# Tuning a minibinder against an Aha1-like domain

The target is an Activator of Hsp90 ATPase homologue 1/2-like C-terminal domain-containing protein from Actinomycetota.

Target sequence: MTRSTTPIVLRQIVVPASVQRAFAVFTQRFGDIKPRDHNLMTAPITDTVLEPRVGGRIYDRAADGGECTWGHVLAFEPPHRLLFSWDIGPNWQVEPDPANRSEVEVRFVAEADDRTRVELEHRNLDRHGPGWEGIRDAVDGDNGWPLYLHRFVTALG

Starting minibinder, 79 residues: DLREEDFENPGVKYLYRRLQRIRRRMRRFPESVRRPARRAVREVIRLLRRLNREGRLVVGIMREISRLLDEIEEYLDEQ

Predicted structure:
Amino acid sequence: MTRSTTPIVLRQIVVPASVQRAFAVFTQRFGDIKPRDHNLMTAPITDTVLEPRVGGRIYDRAADGGECTWGHVLAFEPPHRLLFSWDIGPNWQVEPDPANRSEVEVRFVAEADDRTRVELEHRNLDRHGPGWEGIRDAVDGDNGWPLYLHRFVTALG
Amino acid sequence: DLREEDFENPGVKYLYRRLQRIRRRMRRFPESVRRPARRAVREVIRLLRRLNREGRLVVGIMREISRLLDEIEEYLDEQ
Repeated sequence: MTRSTTPIVLRQIVVPASVQRAFAVFTQRFGDIKPRDHNLMTAPITDTVLEPRVGGRIYDRAADGGECTWGHVLAFEPPHRLLFSWDIGPNWQVEPDPANRSEVEVRFVAEADDRTRVELEHRNLDRHGPGWEGIRDAVDGDNGWPLYLHRFVTALG
Repeated sequence: DLREEDFENPGVKYLYRRLQRIRRRMRRFPESVRRPARRAVREVIRLLRRLNREGRLVVGIMREISRLLDEIEEYLDEQ
């Protein structure tokens, strides 16, 4: 049991895809992975974009033209590694200071030509300050990373 | 009547604690100051009850609770 004081969430899945395809789908189709009701804006989300470079934004677009940047790419190393910040804090608003953001690392490890282990580590959750356990519990819950990874598997086909 | 133990999610408990701190703070002000804030407090309570009925965390509701709590705090800070 790693829940009460540990500021880390770990998930691992194995998918029937090459490491190139797994990385490409995860990074190019994040709009199919992130549930549309995970929405900090008032208008419906129409798209989610991950800019594929260090310093890139991860943001939602809304039907009214609004945007919400909720992450930033910290490492982009195809086909094996993505690192991005998680900018949403315990008051369910974007953290303007990078020191108050957690980090999500996704590694793609080839087990065979058509088989990839995907390892997700959401760490430094305590950087969000008081209430950070709420973020950990949200991303560790059934509506968090497990749902994102299920939707990723669906996107792979 | 809502209690902290009525919530399972630590994030919802955190926002509930924020509300309780605001309510304690409000008791130190005269009625003329408290009256304008009551509508927002009632709305936060309504949204917390809605989270209990949903049985799951709803991002939009959490955001709206936070916005209202910030608004009440800003109001009280100006008094």

The site consists mostly of loops beside a helix. At the start, the binder's first helix meets target Pro90, Asn91 and the stretch from Pro130 to Asp137, while its third helix faces target His38, Leu40 and Asn91 to Gln93.

All structures and binding changes here are computed, not measured in the lab. Each trial mutates the best design so far, called the parent.

## Trial 1: P10G

P10G is predicted to bind much worse. In the first helix, binder Pro10 rests against target Glu133 and Asp137; with glycine, the binder cannot be placed reliably. In this parent, the ring may supply useful packing or rigidity.

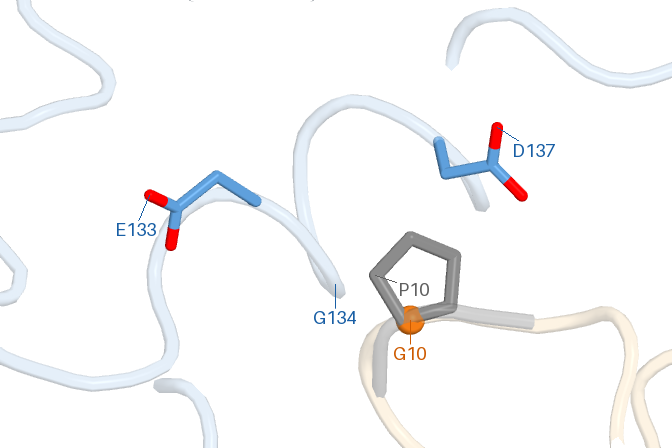
P10G overlaid on the parent's pose, with the old side chain gray, the new orange, and target Glu133, Gly134 and Asp137 blue. Dashes in these pictures mark polar contacts in a single prediction; the text counts only contacts that most of the models share.

## Trial 2: R18L/R56L/L57A/R63S

R18L/R56L/L57A/R63S is predicted to be very harmful. In the parent, binder Arg18 hydrogen-bonds to target Asn91, Arg56 grazes target Asp37, Leu57 lies against target Trp92, and Arg63 bonds to the target's Leu40 backbone. The variant has no dependable pose, and no single mutation can be blamed.

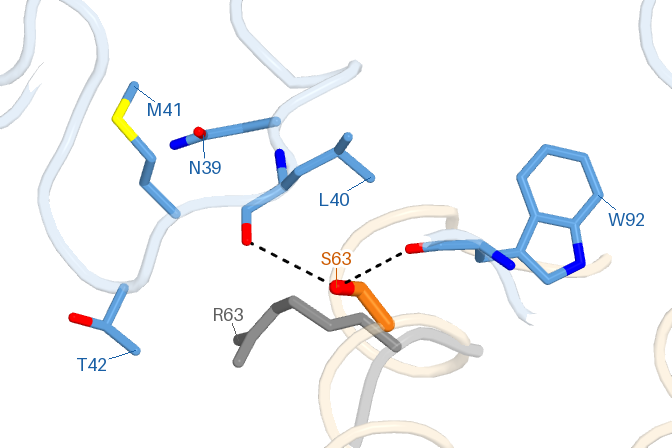
R63S near target Asn39 to Thr42 and Trp92.

## Trial 3: R63T

R63T alone is predicted to bind far worse, leaving the binder's placement uncertain. Threonine is probably too short to reproduce arginine's hydrogen bond and packing with target Leu40.

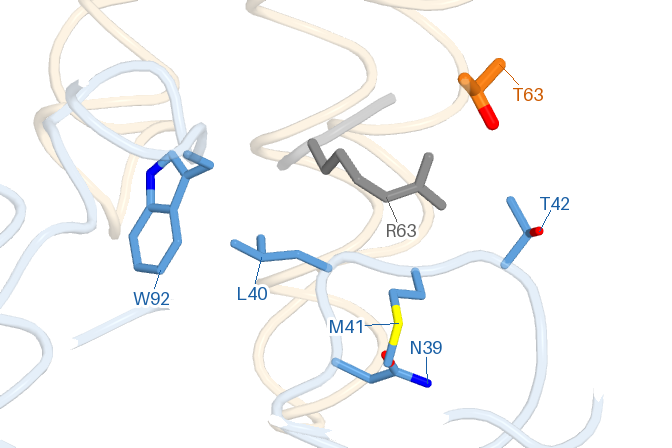
R63T overlaid on the parent's pose, near target Leu40 and Trp92.

## Trial 4: V59W

V59W is predicted to bind far better. In the third helix, binder Val59 touches target His38 and Trp92. Tryptophan keeps those contacts and reaches target Asn39, Leu40, Trp86 and Ile88, suggesting that its broad ring fills a largely hydrophobic pocket that valine leaves partly empty. This variant becomes the parent.

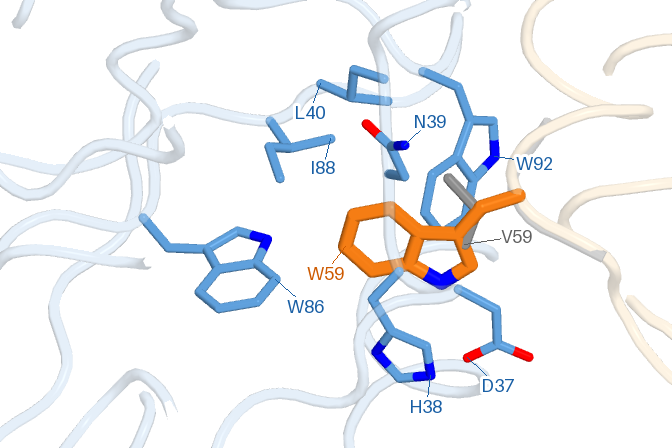
V59W among target His38, Leu40, Trp86, Ile88 and Trp92.

## Trial 5: R18Y/R56M/G60I/D70E

Much worse binding is predicted for R18Y/R56M/G60I/D70E. Binder positions 18 and 70 lose their hydrogen bonds to target Asn91 and Gln93, while Met56 only brushes target Asp37. The pose shifts, with binder Ile60 gaining a backbone hydrogen bond to target Asn39 and Leu57 leaving target Trp92. The losses may outweigh the gains, but the mutations' effects cannot be separated.

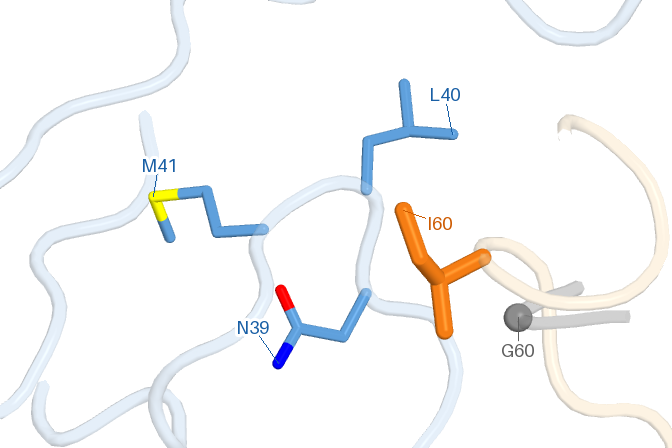
G60I beside target Asn39, Leu40 and Met41.

## Trial 6: N9K/Y14I/W59D/D70N

N9K/Y14I/W59D/D70N is predicted to be strongly harmful, and no credible pose emerges. Putting a charge in the pocket that holds binder Trp59 is a plausible cause. However, the binder also changes Asn9 and Asp70, which hydrogen-bond to target Asp137 and Gln93, and Tyr14, which packs against target loops.

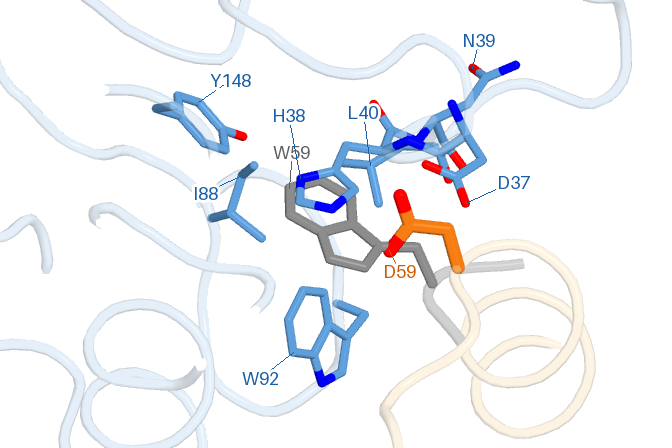
W59D overlaid on the parent's pose, near target His38, Leu40, Ile88 and Trp92.

## Trial 7: Y14L

With Y14L, the design is predicted to bind much worse. Binder Tyr14 lies across target Pro90, Pro130 and Gly131, which leucine hardly reaches, and binder Arg18 loses its hydrogen bond to target Asn91. A flat aromatic ring probably covers this proline and glycine surface better than a shorter, branched chain.

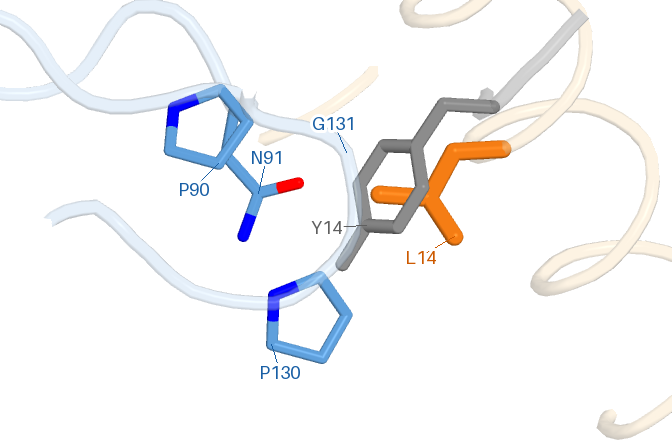
Y14L beside target Pro90, Asn91, Pro130 and Gly131.

## Trial 8: G11D

G11D is predicted to be very harmful. Binder Gly11, in the first helix, just touches target Gly134, and the variant finds no convincing pose. The two helices may approach too closely to admit a charged side chain.

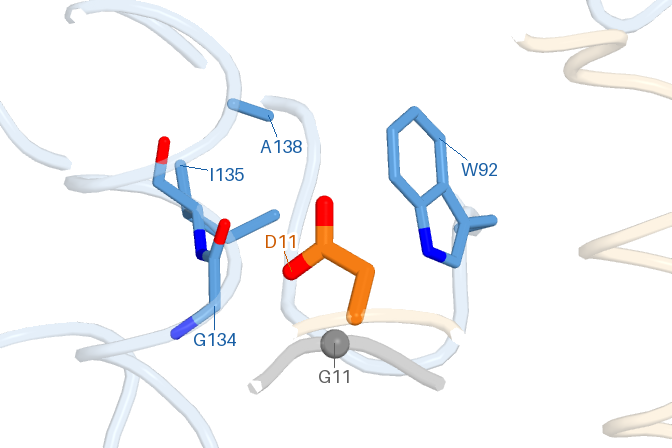
G11D near target Trp92, Gly134, Ile135 and Ala138.

## Trial 9: W59Q

W59Q is predicted to bind far worse, with no reliable placement. Glutamine is neutral, so avoiding charge is not enough: the pocket around target Trp86, Ile88 and Trp92 seems to favor tryptophan's large nonpolar surface.

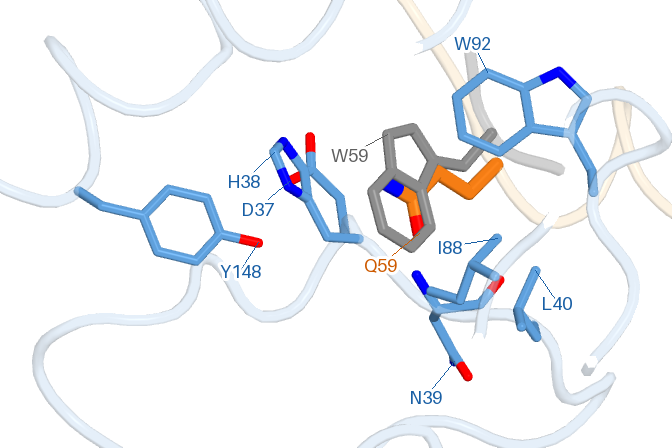
W59Q among target His38, Leu40, Ile88 and Trp92.

## Trial 10: G55P

The prediction for G55P is much worse binding. Neither residue at this binder loop position makes lasting contact with the target, yet nearby binder Leu57 loses its packing against target Trp92. Proline's restricted backbone may reshape the loop.

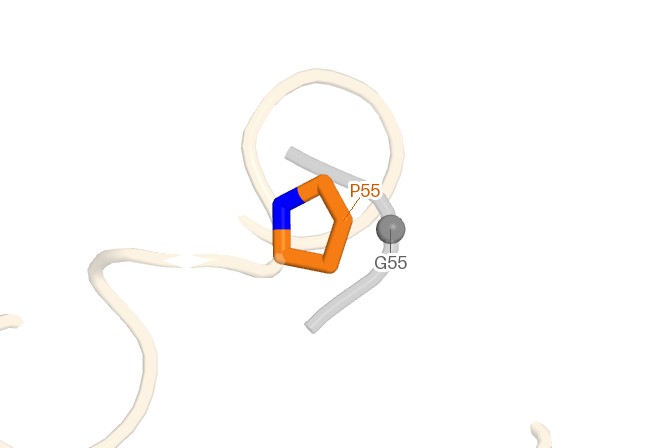
G55P, with the parent overlaid on the new pose and no target residue close enough to draw.

## Trial 11: G11R/Y14F/L15Y/R63S

G11R/Y14F/L15Y/R63S is predicted to be highly harmful, and the pose becomes uncertain. The binder gains bulk at position 11, facing target Gly134, and at 15, near target Pro90 and Asn91. It also loses the Tyr14 hydroxyl and the arginine that holds target Leu40. Earlier trials cast suspicion on positions 11 and 63, though neither is isolated here.

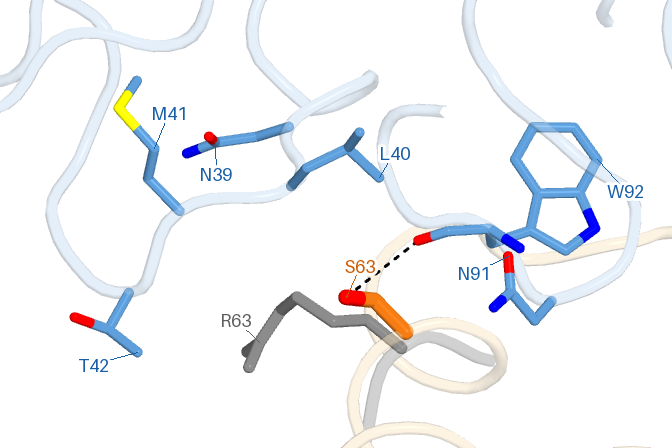
R63S near target Leu40, Asn91 and Trp92.

## Trial 12: V58P

V58P is predicted to be helpful. In the binder's loop, Val58 has no consistent partner, whereas proline packs against target Asp37 and may stiffen the backbone. The pose shifts: binder Tyr14 moves from target Pro90, Pro130 and Gly131 onto Glu133 and Gly134, and binder Pro10 reaches target Gly141. The new parent carries V58P/V59W.

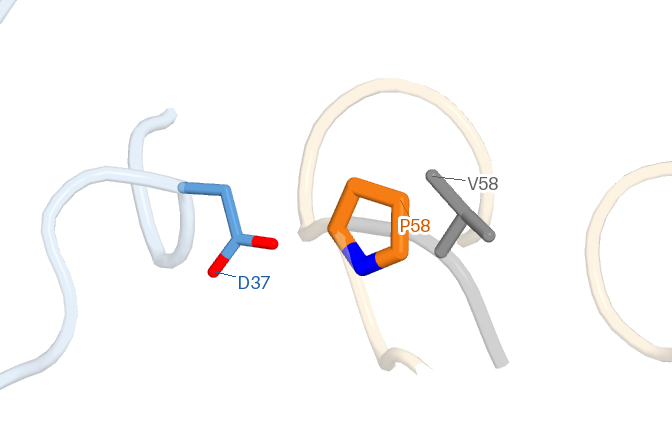
V58P beside target Asp37.

## Trial 13: L57N

L57N is predicted to bind much worse. Binder Leu57 now packs against target Ala138 and Asn143, while asparagine only skims target Asp37, His38 and Asn143. The pose moves again, returning binder Tyr14 to its earlier partners. Leucine's nonpolar bulk may brace the parent's orientation.

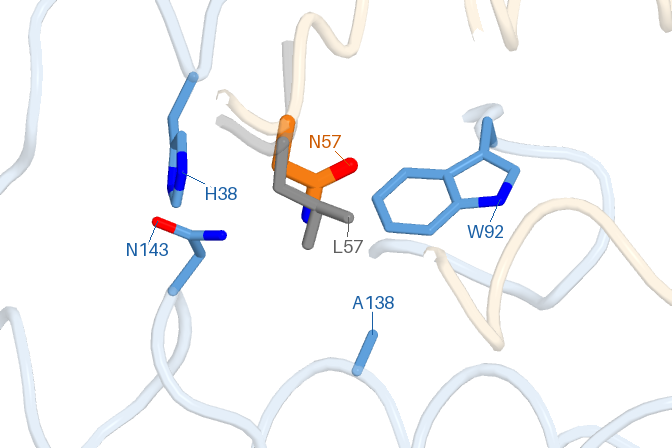
L57N among target His38, Trp92, Ala138 and Asn143.

## Trial 14: G11A

Worse binding is predicted for G11A. Binder Gly11 lightly touches target Gly134, Asp137 and Ala138; alanine retains only the first. The binder's Pro10 and Tyr14 lose some packing, and its Gly55 loses a backbone hydrogen bond to target Asn143. Even a methyl group appears to crowd this spot.

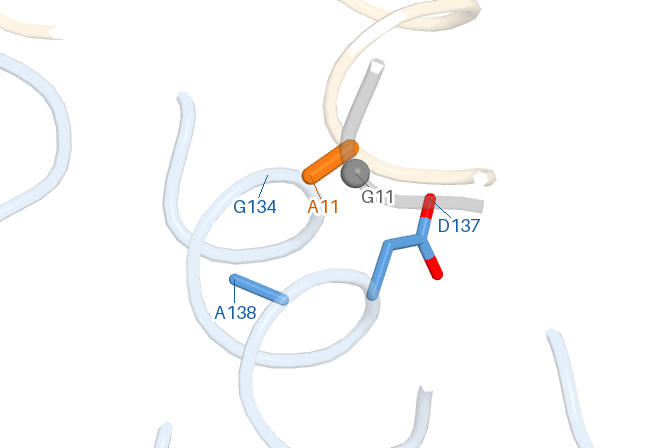
G11A beside target Gly134, Asp137 and Ala138.

## Trial 15: M62I

M62I is predicted to be very harmful. Binder Met62, in the third helix, leans on target Trp92, and isoleucine yields no trustworthy pose. Flexible methionine probably fits against the ring in a way that a β-branched chain cannot.

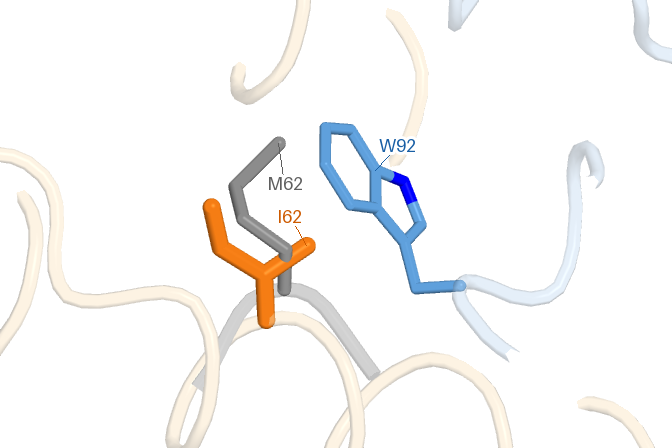
M62I beside target Trp92.

## Trial 16: E8K/P10G/E54G/S66V

E8K/P10G/E54G/S66V is predicted to bind better and is carried forward. Unlike glutamate, binder Lys8 packs against target Asp142, plausibly helped by their opposite charges. Binder Val66 turns a glancing contact with target Asn91 into packing, while position 54 still has no steady partner.

Binder Gly10 gives up proline's packing, but its neighbors gain hydrogen bonds to the target backbone: Asn9 to target Ala138 and Asp142, and Gly11 to target Asp137. Meanwhile, target Asp37 loses its salt bridge with binder Arg56 and its packing with binder Pro58, and binder Leu57 leaves target Ala138. P10G alone is predicted to be very harmful in the starting design, so either its effect depends on context or the other mutations offset it.

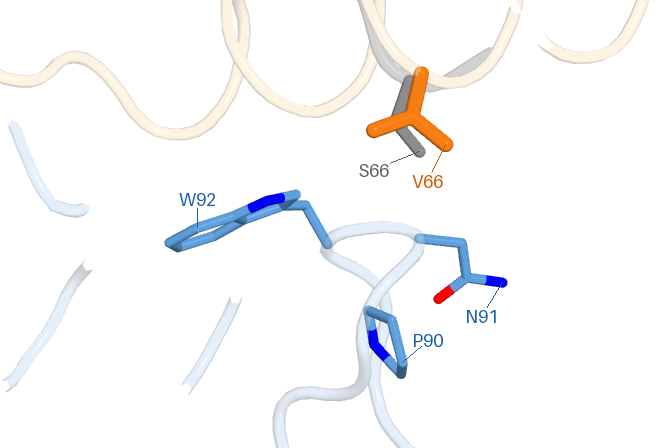
S66V beside target Pro90, Asn91 and Trp92.

## The resulting design

The best design is that of trial 16. It carries E8K/P10G/E54G/V58P/V59W/S66V, has a confidently modelled interface, and is predicted to bind far better than the start.

Final sequence: DLREEDFKNGGVKYLYRRLQRIRRRMRRFPESVRRPARRAVREVIRLLRRLNRGGRLPWGIMREIVRLLDEIEEYLDEQ

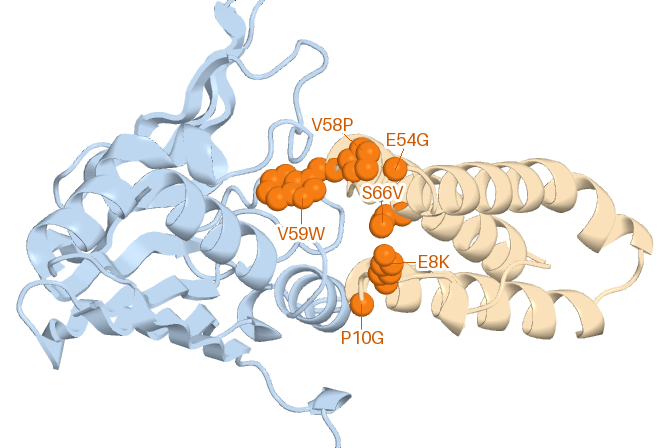
The final complex, with the target pale blue, the binder pale orange, and side chains that differ from the start as orange spheres.

## What this target wants

Above all, the predictions favor tryptophan at binder position 59, in the pocket lined by target His38, Leu40, Trp86, Ile88 and Trp92. Nearby, they favor a flexible Met62 against target Trp92 and a long Arg63 reaching the target's Leu40 backbone. The binder's preceding loop does best with Gly55, nonpolar Leu57 and Pro58, and its first helix with tiny Gly11 and aromatic Tyr14. Binder Lys8, Gly10, Gly54 and Val66 are supported only as a group.

The predictions argue against small or polar residues at binder position 59, β-branched replacements at 62 or 63, asparagine at 57, proline at 55, losing the ring at 14, and adding a side chain at 11.